A site made of an exposed β-strand flanked by helices poses two chemical problems at once: the strand offers backbone groups that need hydrogen-bonding partners, while the side chains around it mix aromatic rings and methionines with positive charges. The DUF2846 domain-containing protein from Vibrio presented such a site to a 77-residue minibinder. All structures and outcomes described here were predicted computationally, and no binding was measured.

The target sequence was: MFNFSNGFYMKRICLLLGLTLVLAGCASTNTDASKSATLQNQKIKDGENKHSLMFRTVNGKKLEIPIFTTPYKATHLVSAGTSSLDIEVTHTSNTTEVVWASRFEVEINLVAGEKYFIKANETNWCINMTVVNAKGEEVSSKQSKPLYPFISMNHMKDRSLMERVLNKVKNAKCESI

The starting binder was: MKKSKDYTVIITPKAKTNLKPIKTDNPAVKEVLKLLGFTLLEYKEDKGEEYTNIILDVKSKDGDFGATIILEKKKEQ

In the starting model, the binder's first strand ran alongside target residues Y148 to I151, with binder V9 hydrogen-bonded to target I151 through the backbone. The binder's helix lay against target M153 and M156. Each trial made replacements in the best design so far, termed the template.

Trial 1 made V32->F/L35->Q in the helix, where V32 had touched target M153 and M156, and L35 had touched M156. With these in place, the binder was predicted to bind worse. No reliable pose emerged, but the ring may have crowded the methionines, or the amide may have covered them poorly.

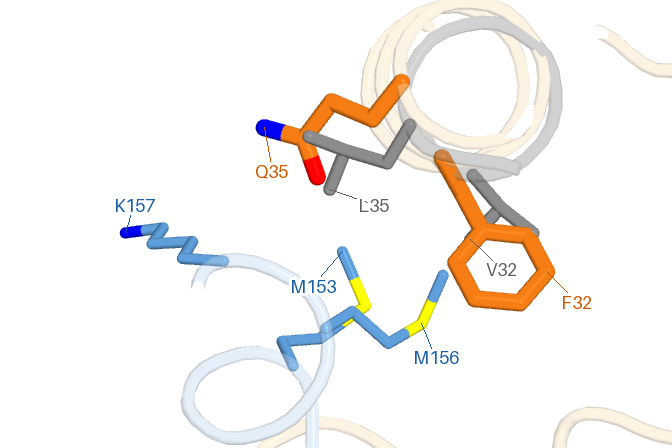
V32->F/L35->Q overlaid on the template's pose near target M153, M156 and K157, with old side chains gray, new ones orange and target residues blue. Dashes in these pictures mark polar contacts in a single prediction; the text counts only contacts that most of the models share.

Trial 2 made Y7->S/L36->K. Binder Y7, in a loop, had grazed target I151, S152 and M153, while helical L36 had rested on M156. Introducing the pair lowered predicted affinity and left the binding geometry unresolved. Placing a charged lysine against methionine was one plausible cost.

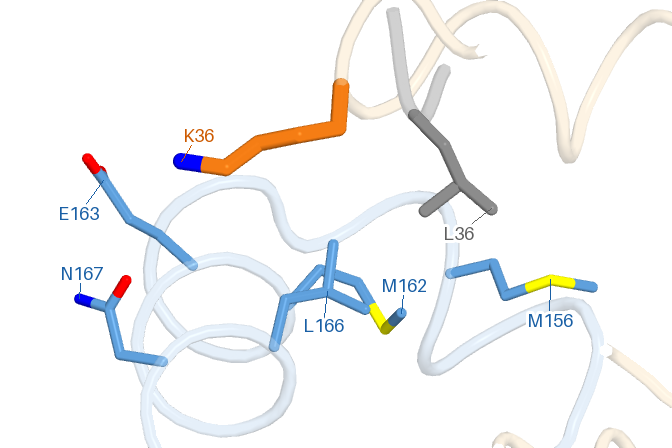
L36->K with target M156, M162, E163, L166 and N167.

Trial 3, Y7->G/I11->M, removed the same lightly engaged tyrosine and changed a first-strand residue that had contacted target I151. Modelled binding deteriorated, and the binder could not be placed with confidence. Glycine may have loosened the approach to the strand, or the strand may have missed its β-branched isoleucine.

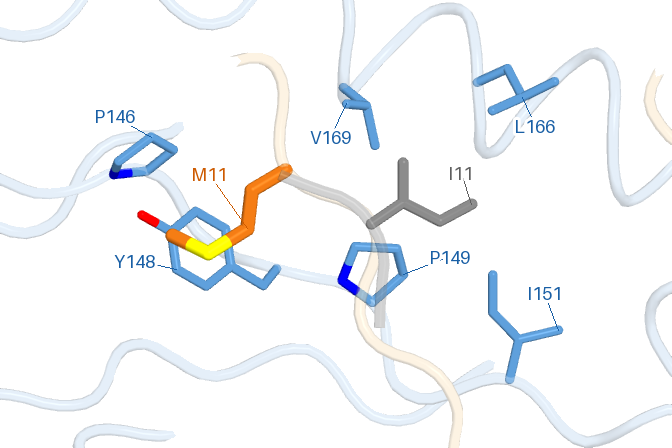
I11->M overlaid on the template's pose near target P149, I151 and L166.

Trial 4 made T12->P/L35->D, at strand and helix positions that had touched target Y148 and M156, respectively. The variant was predicted to bind worse, with no dependable contacts. Either replacement could have been responsible, since proline lacks the backbone NH used in sheet pairing and aspartate is costly to bury.

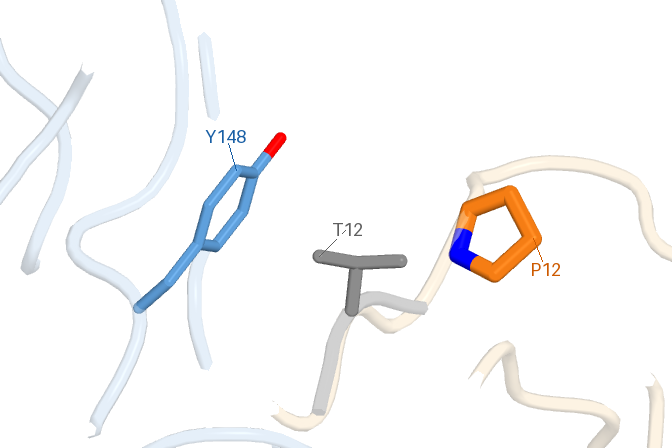
T12->P overlaid on the template's pose beside target Y148.

Trial 5 made E31->P/F65->Q. Helical E31 had lain against target M153, and F65, on the fourth strand, against target K170. These replacements reduced predicted affinity and left the pose uncertain. Proline may have distorted the helix, while glutamine offered less nonpolar surface to the lysine's hydrocarbon stem.

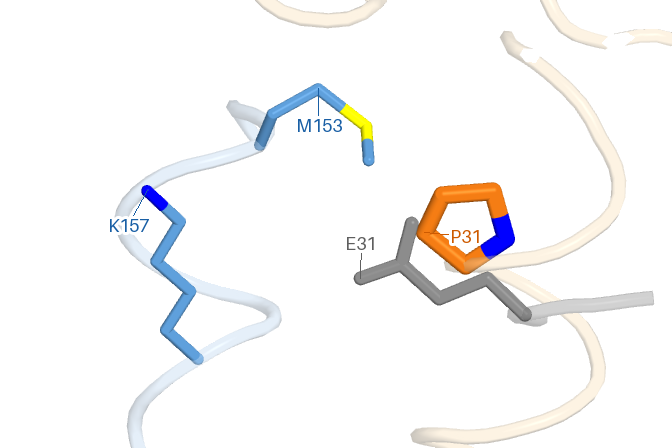
E31->P with target M153 and K157.

Trial 6, T12->W/F65->D, revisited the binder's contacts with target Y148 and K170. For this variant, computed binding weakened. No arrangement was well defined, so the bulk of tryptophan and the loss of the phenylalanine ring remained only candidate explanations.

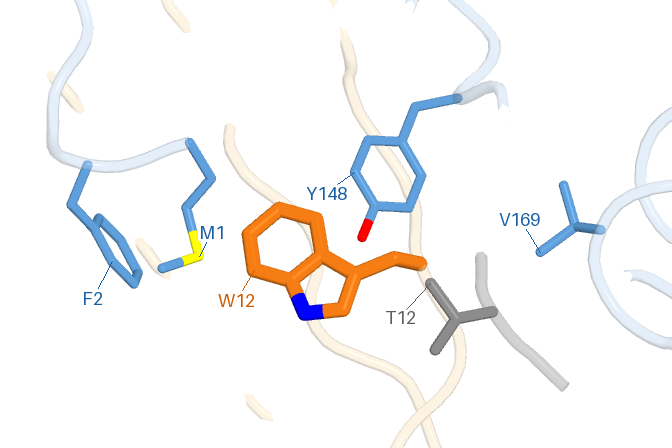
T12->W with target M1, F2, Y148 and V169.

Trial 7 made E31->K/I54->Y, reversing a charge beside target M153 and enlarging a third-strand residue that had no persistent target contact. With both in place, the binder was predicted to bind about as well as before, and the template was kept. K31 still lay on M153, Y54 made no lasting contact, and binder Y7 settled against M153. Position 31 may have packed through its methylene groups, which glutamate and lysine both supply.

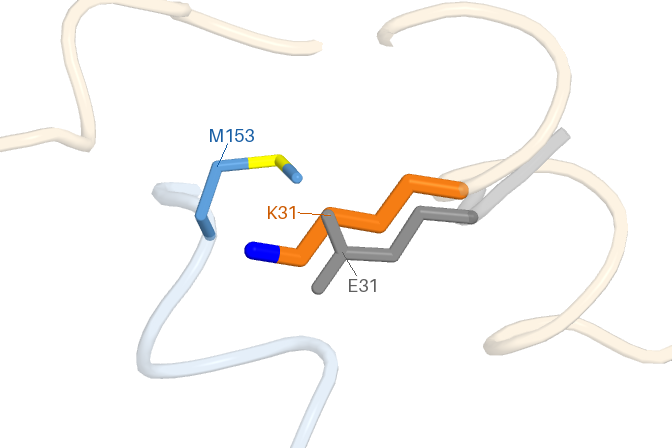
E31->K beside target M153, with the template overlaid on the new pose.

Trial 8, V32->L/I54->Y, paired the same third-strand replacement with a change to the valine touching target M153 and M156. Introducing them lowered predicted affinity, and no trustworthy pose was found. Because Y54 had been tolerated in trial 7, suspicion fell on leucine, perhaps too large here, as phenylalanine may have been.

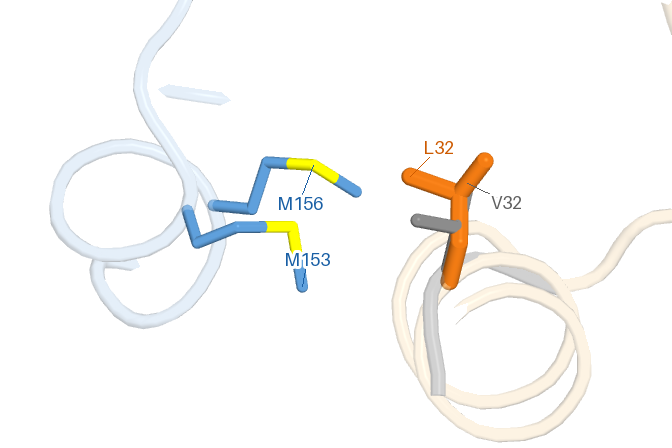
V32->L overlaid on the template's pose near target M153 and M156.

Trial 9 made I11->F/L36->I, at residues that had packed against target I151 and M156, respectively. Modelled binding deteriorated, leaving the new contacts unknown. Both positions stayed hydrophobic, which suggested a problem of shape or backbone preference.

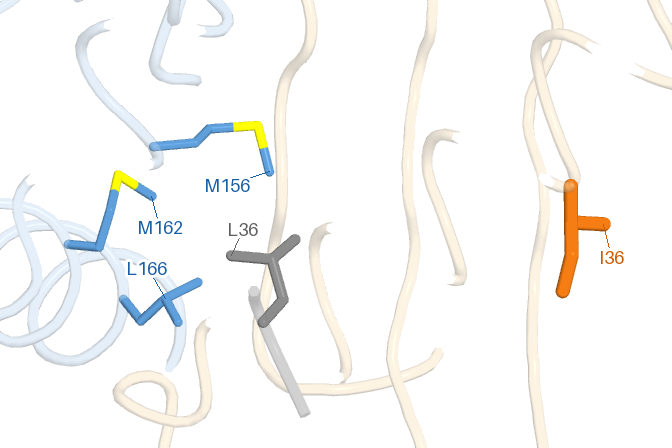
L36->I overlaid on the template's pose near target M156, M162 and L166.

Trial 10 made Y7->M/P13->I. Binder Y7 had only brushed the target, whereas P13, on the first strand, had met target P146 and V169. The resulting binder was predicted to bind worse and had no settled placement. The compact proline ring may have suited this spot, although loss of the tyrosine could also have mattered.

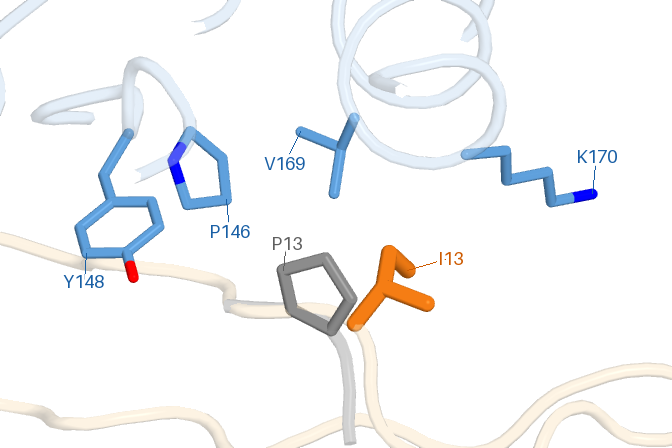
P13->I overlaid on the template's pose near target P146, Y148, V169 and K170.

Trial 11 made T12->M/K74->L. Binder T12 had rested on target Y148, while K74, on the fourth strand, had no regular partner in the target. Introducing the pair greatly raised predicted affinity, and the variant became the template. M12 packed against Y148, and L74 formed no steady target contact. A flexible methionine may have fitted the tyrosine face better than threonine, proline or tryptophan, but leucine might also have helped through the binder's own fold. The contacts alone did not explain so large a gain.

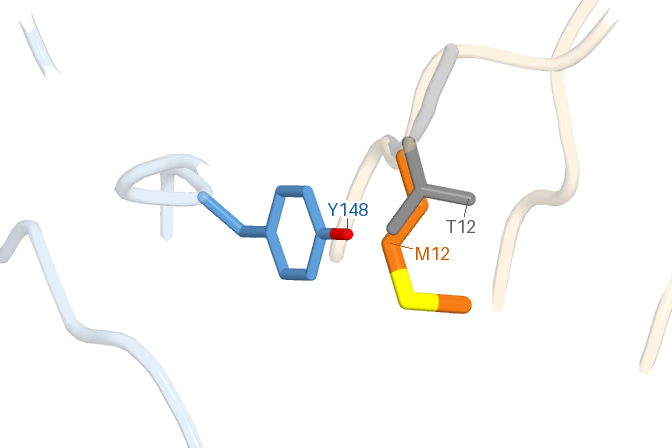
T12->M beside target Y148.

Trial 12 added E31->K/L36->G to this template, at helix positions that had touched target M153 and M156, respectively. Computed binding improved, and both replacements were carried forward. K31 kept its hold on M153 despite approaching the like charge of target K157, and G36 only skimmed target M156 and L166. Binder F38 regained the packing on L166 seen in the starting design, while binder I11 left target I151 and a salt bridge between binder E50 and target K62 disappeared. Removing the leucine may have let the surfaces reseat. The neutral result with K31 in trial 7 pointed toward glycine as the cause, without isolating it.

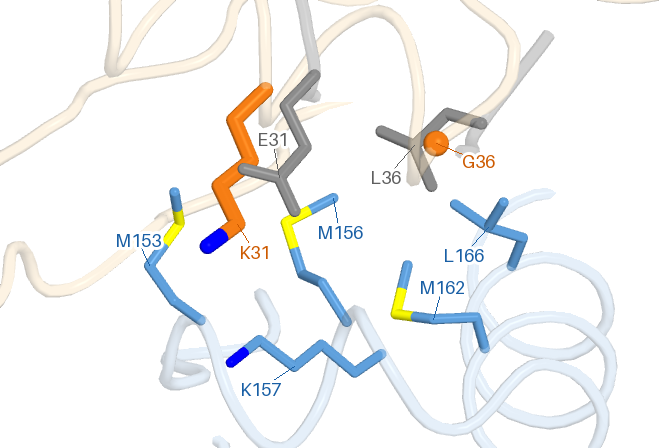
E31->K/L36->G with target M153, M156, K157, M162 and L166.

Trial 13 made I10->K/G36->I. On the first strand, I10 had packed against target F150, while G36 had scarcely reached target M156 and L166. With these replacements, the binder was predicted to bind far worse, and its position became indeterminate. Lysine probably made a poorer partner for the aromatic ring, and isoleucine may have refilled space that the template needed empty.

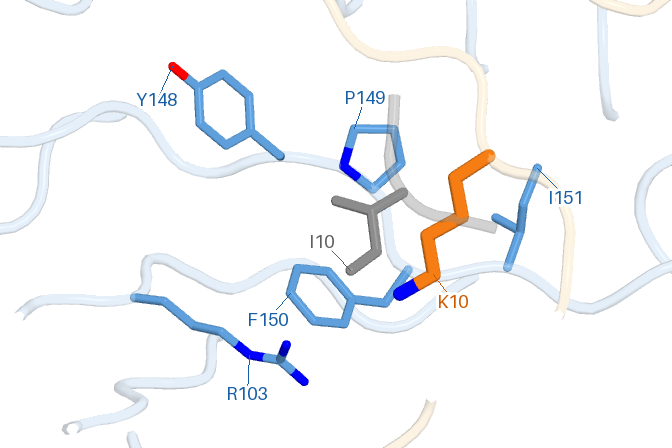
I10->K overlaid on the template's pose near target R103, Y148 and F150.

Trial 14 made I11->L/L35->E. In the template, I11 formed a backbone hydrogen bond with target P149 and packed against P149 and L166, while L35 covered target M156 and K157. Introducing the pair sharply lowered predicted affinity. L11 preserved the isoleucine's contacts, but the pose shifted, E35 hardly reached its neighbours, and binder F38 came away from L166. The carboxylate seemed the likelier cause, as it would resist burial against methionine.

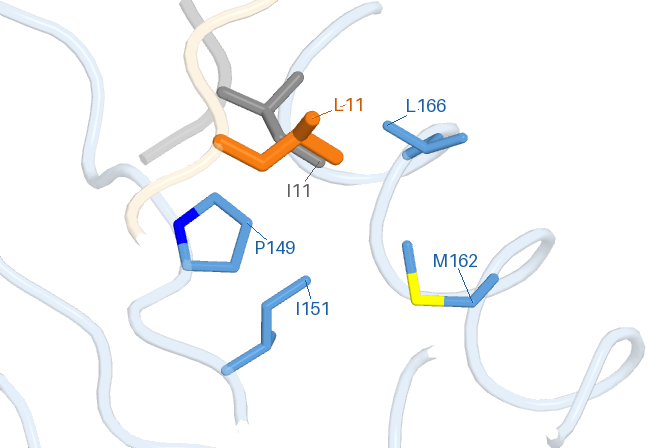
I11->L with target P149, I151, M162 and L166.

Trial 15, L35->E/F65->V, changed the same leucine together with the ring resting on target K170. Modelled binding deteriorated severely. In a shifted pose, E35 still touched target M156 and K157, V65 still touched K170, and binder Y7 gained contact with target M153. The partners were thus retained, but a charged side chain and a smaller one presumably packed against them less favorably.

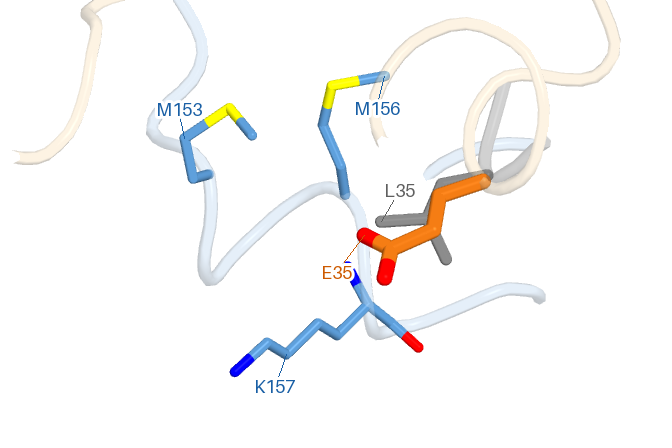
L35->E near target M153, M156 and K157, with the template overlaid on the new pose.

Trial 16 made V9->K/I10->E. Binder V9 had paired with the backbone of target I151 and packed against I151 and M156, and I10 had lain on target F150. The variant was predicted to bind far worse. It adopted a different pose in which neither new residue held a target contact, suggesting that the backbone pairing depended on nonpolar side chains around it.

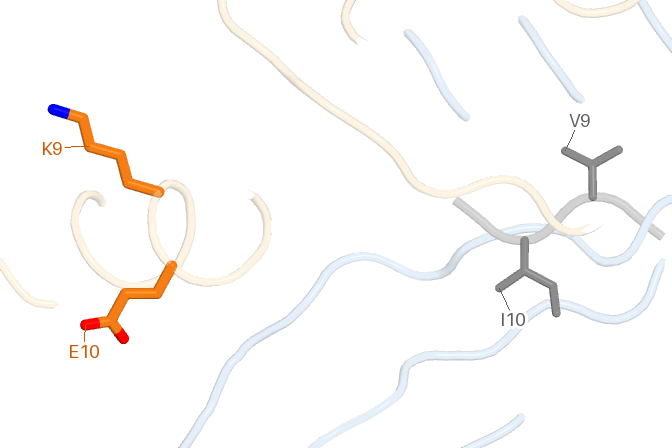
V9->K/I10->E with the template overlaid on the new pose and no target residue near enough to be drawn.

Trial 17 made M12->F/L35->E, replacing the methionine on target Y148 and the leucine on target M156 and K157. Introducing these greatly reduced predicted affinity, and no credible pose remained. E35 had now appeared in three heavily penalized variants with different partners, which implicated it and left the effect of F12 uncertain.

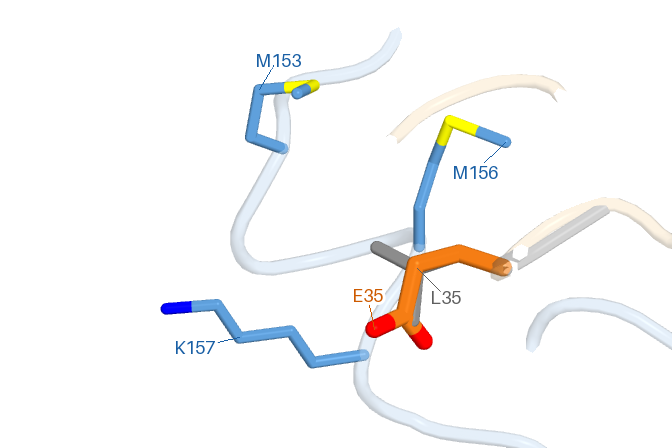
L35->E overlaid on the template's pose near target M153, M156 and K157.

The best design overall came from trial 12 and carried T12->M/E31->K/L36->G/K74->L. It was predicted to bind far better than the starting binder, with a confidently modelled interface.

Its sequence was: MKKSKDYTVIIMPKAKTNLKPIKTDNPAVKKVLKLGGFTLLEYKEDKGEEYTNIILDVKSKDGDFGATIILEKLKEQ

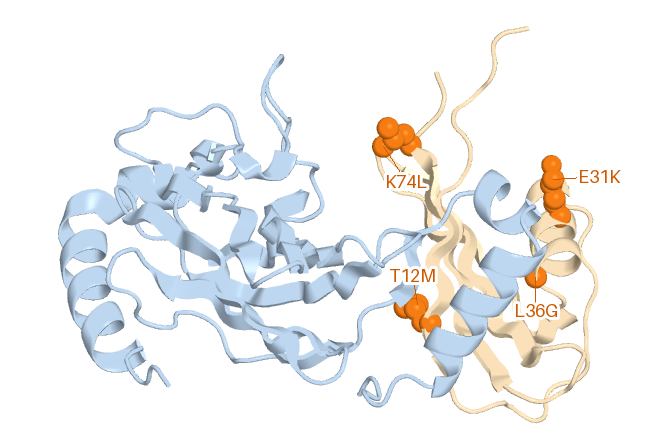
The final complex, with the target pale blue, the binder pale orange and the side chains that differ from the start shown as orange spheres.

Taken together, the predictions favored a binder that paired a largely nonpolar strand with the target's own. Binder V9 and I11 made backbone hydrogen bonds to target I151 and P149, binder T8 and I10 covered target F150, and binder M12 and P13 covered target Y148, with P13 also reaching V169. The preferred strand had β-branched hydrophobic residues at positions 9 to 11, a flexible hydrophobic one at 12 and proline at 13. On the helix, the models favored a compact valine at 32 and leucine at 35 over the target's M153 and M156 patch, with glycine at 36, while position 31 accepted a long side chain of either charge. Binder F38 and F65 supplied aromatic packing on target L166 and K170, and binder E72 formed a salt bridge with target R103.

The predictions disfavored variants with charges at binder positions 9 and 10, larger residues at 32, proline at 12 or 31, or no ring at 65. Polar or acidic residues at 35 accompanied a predicted loss every time, even with target K157 nearby as a possible partner. Because all replacements were made in pairs, these preferences for individual positions remained inferences.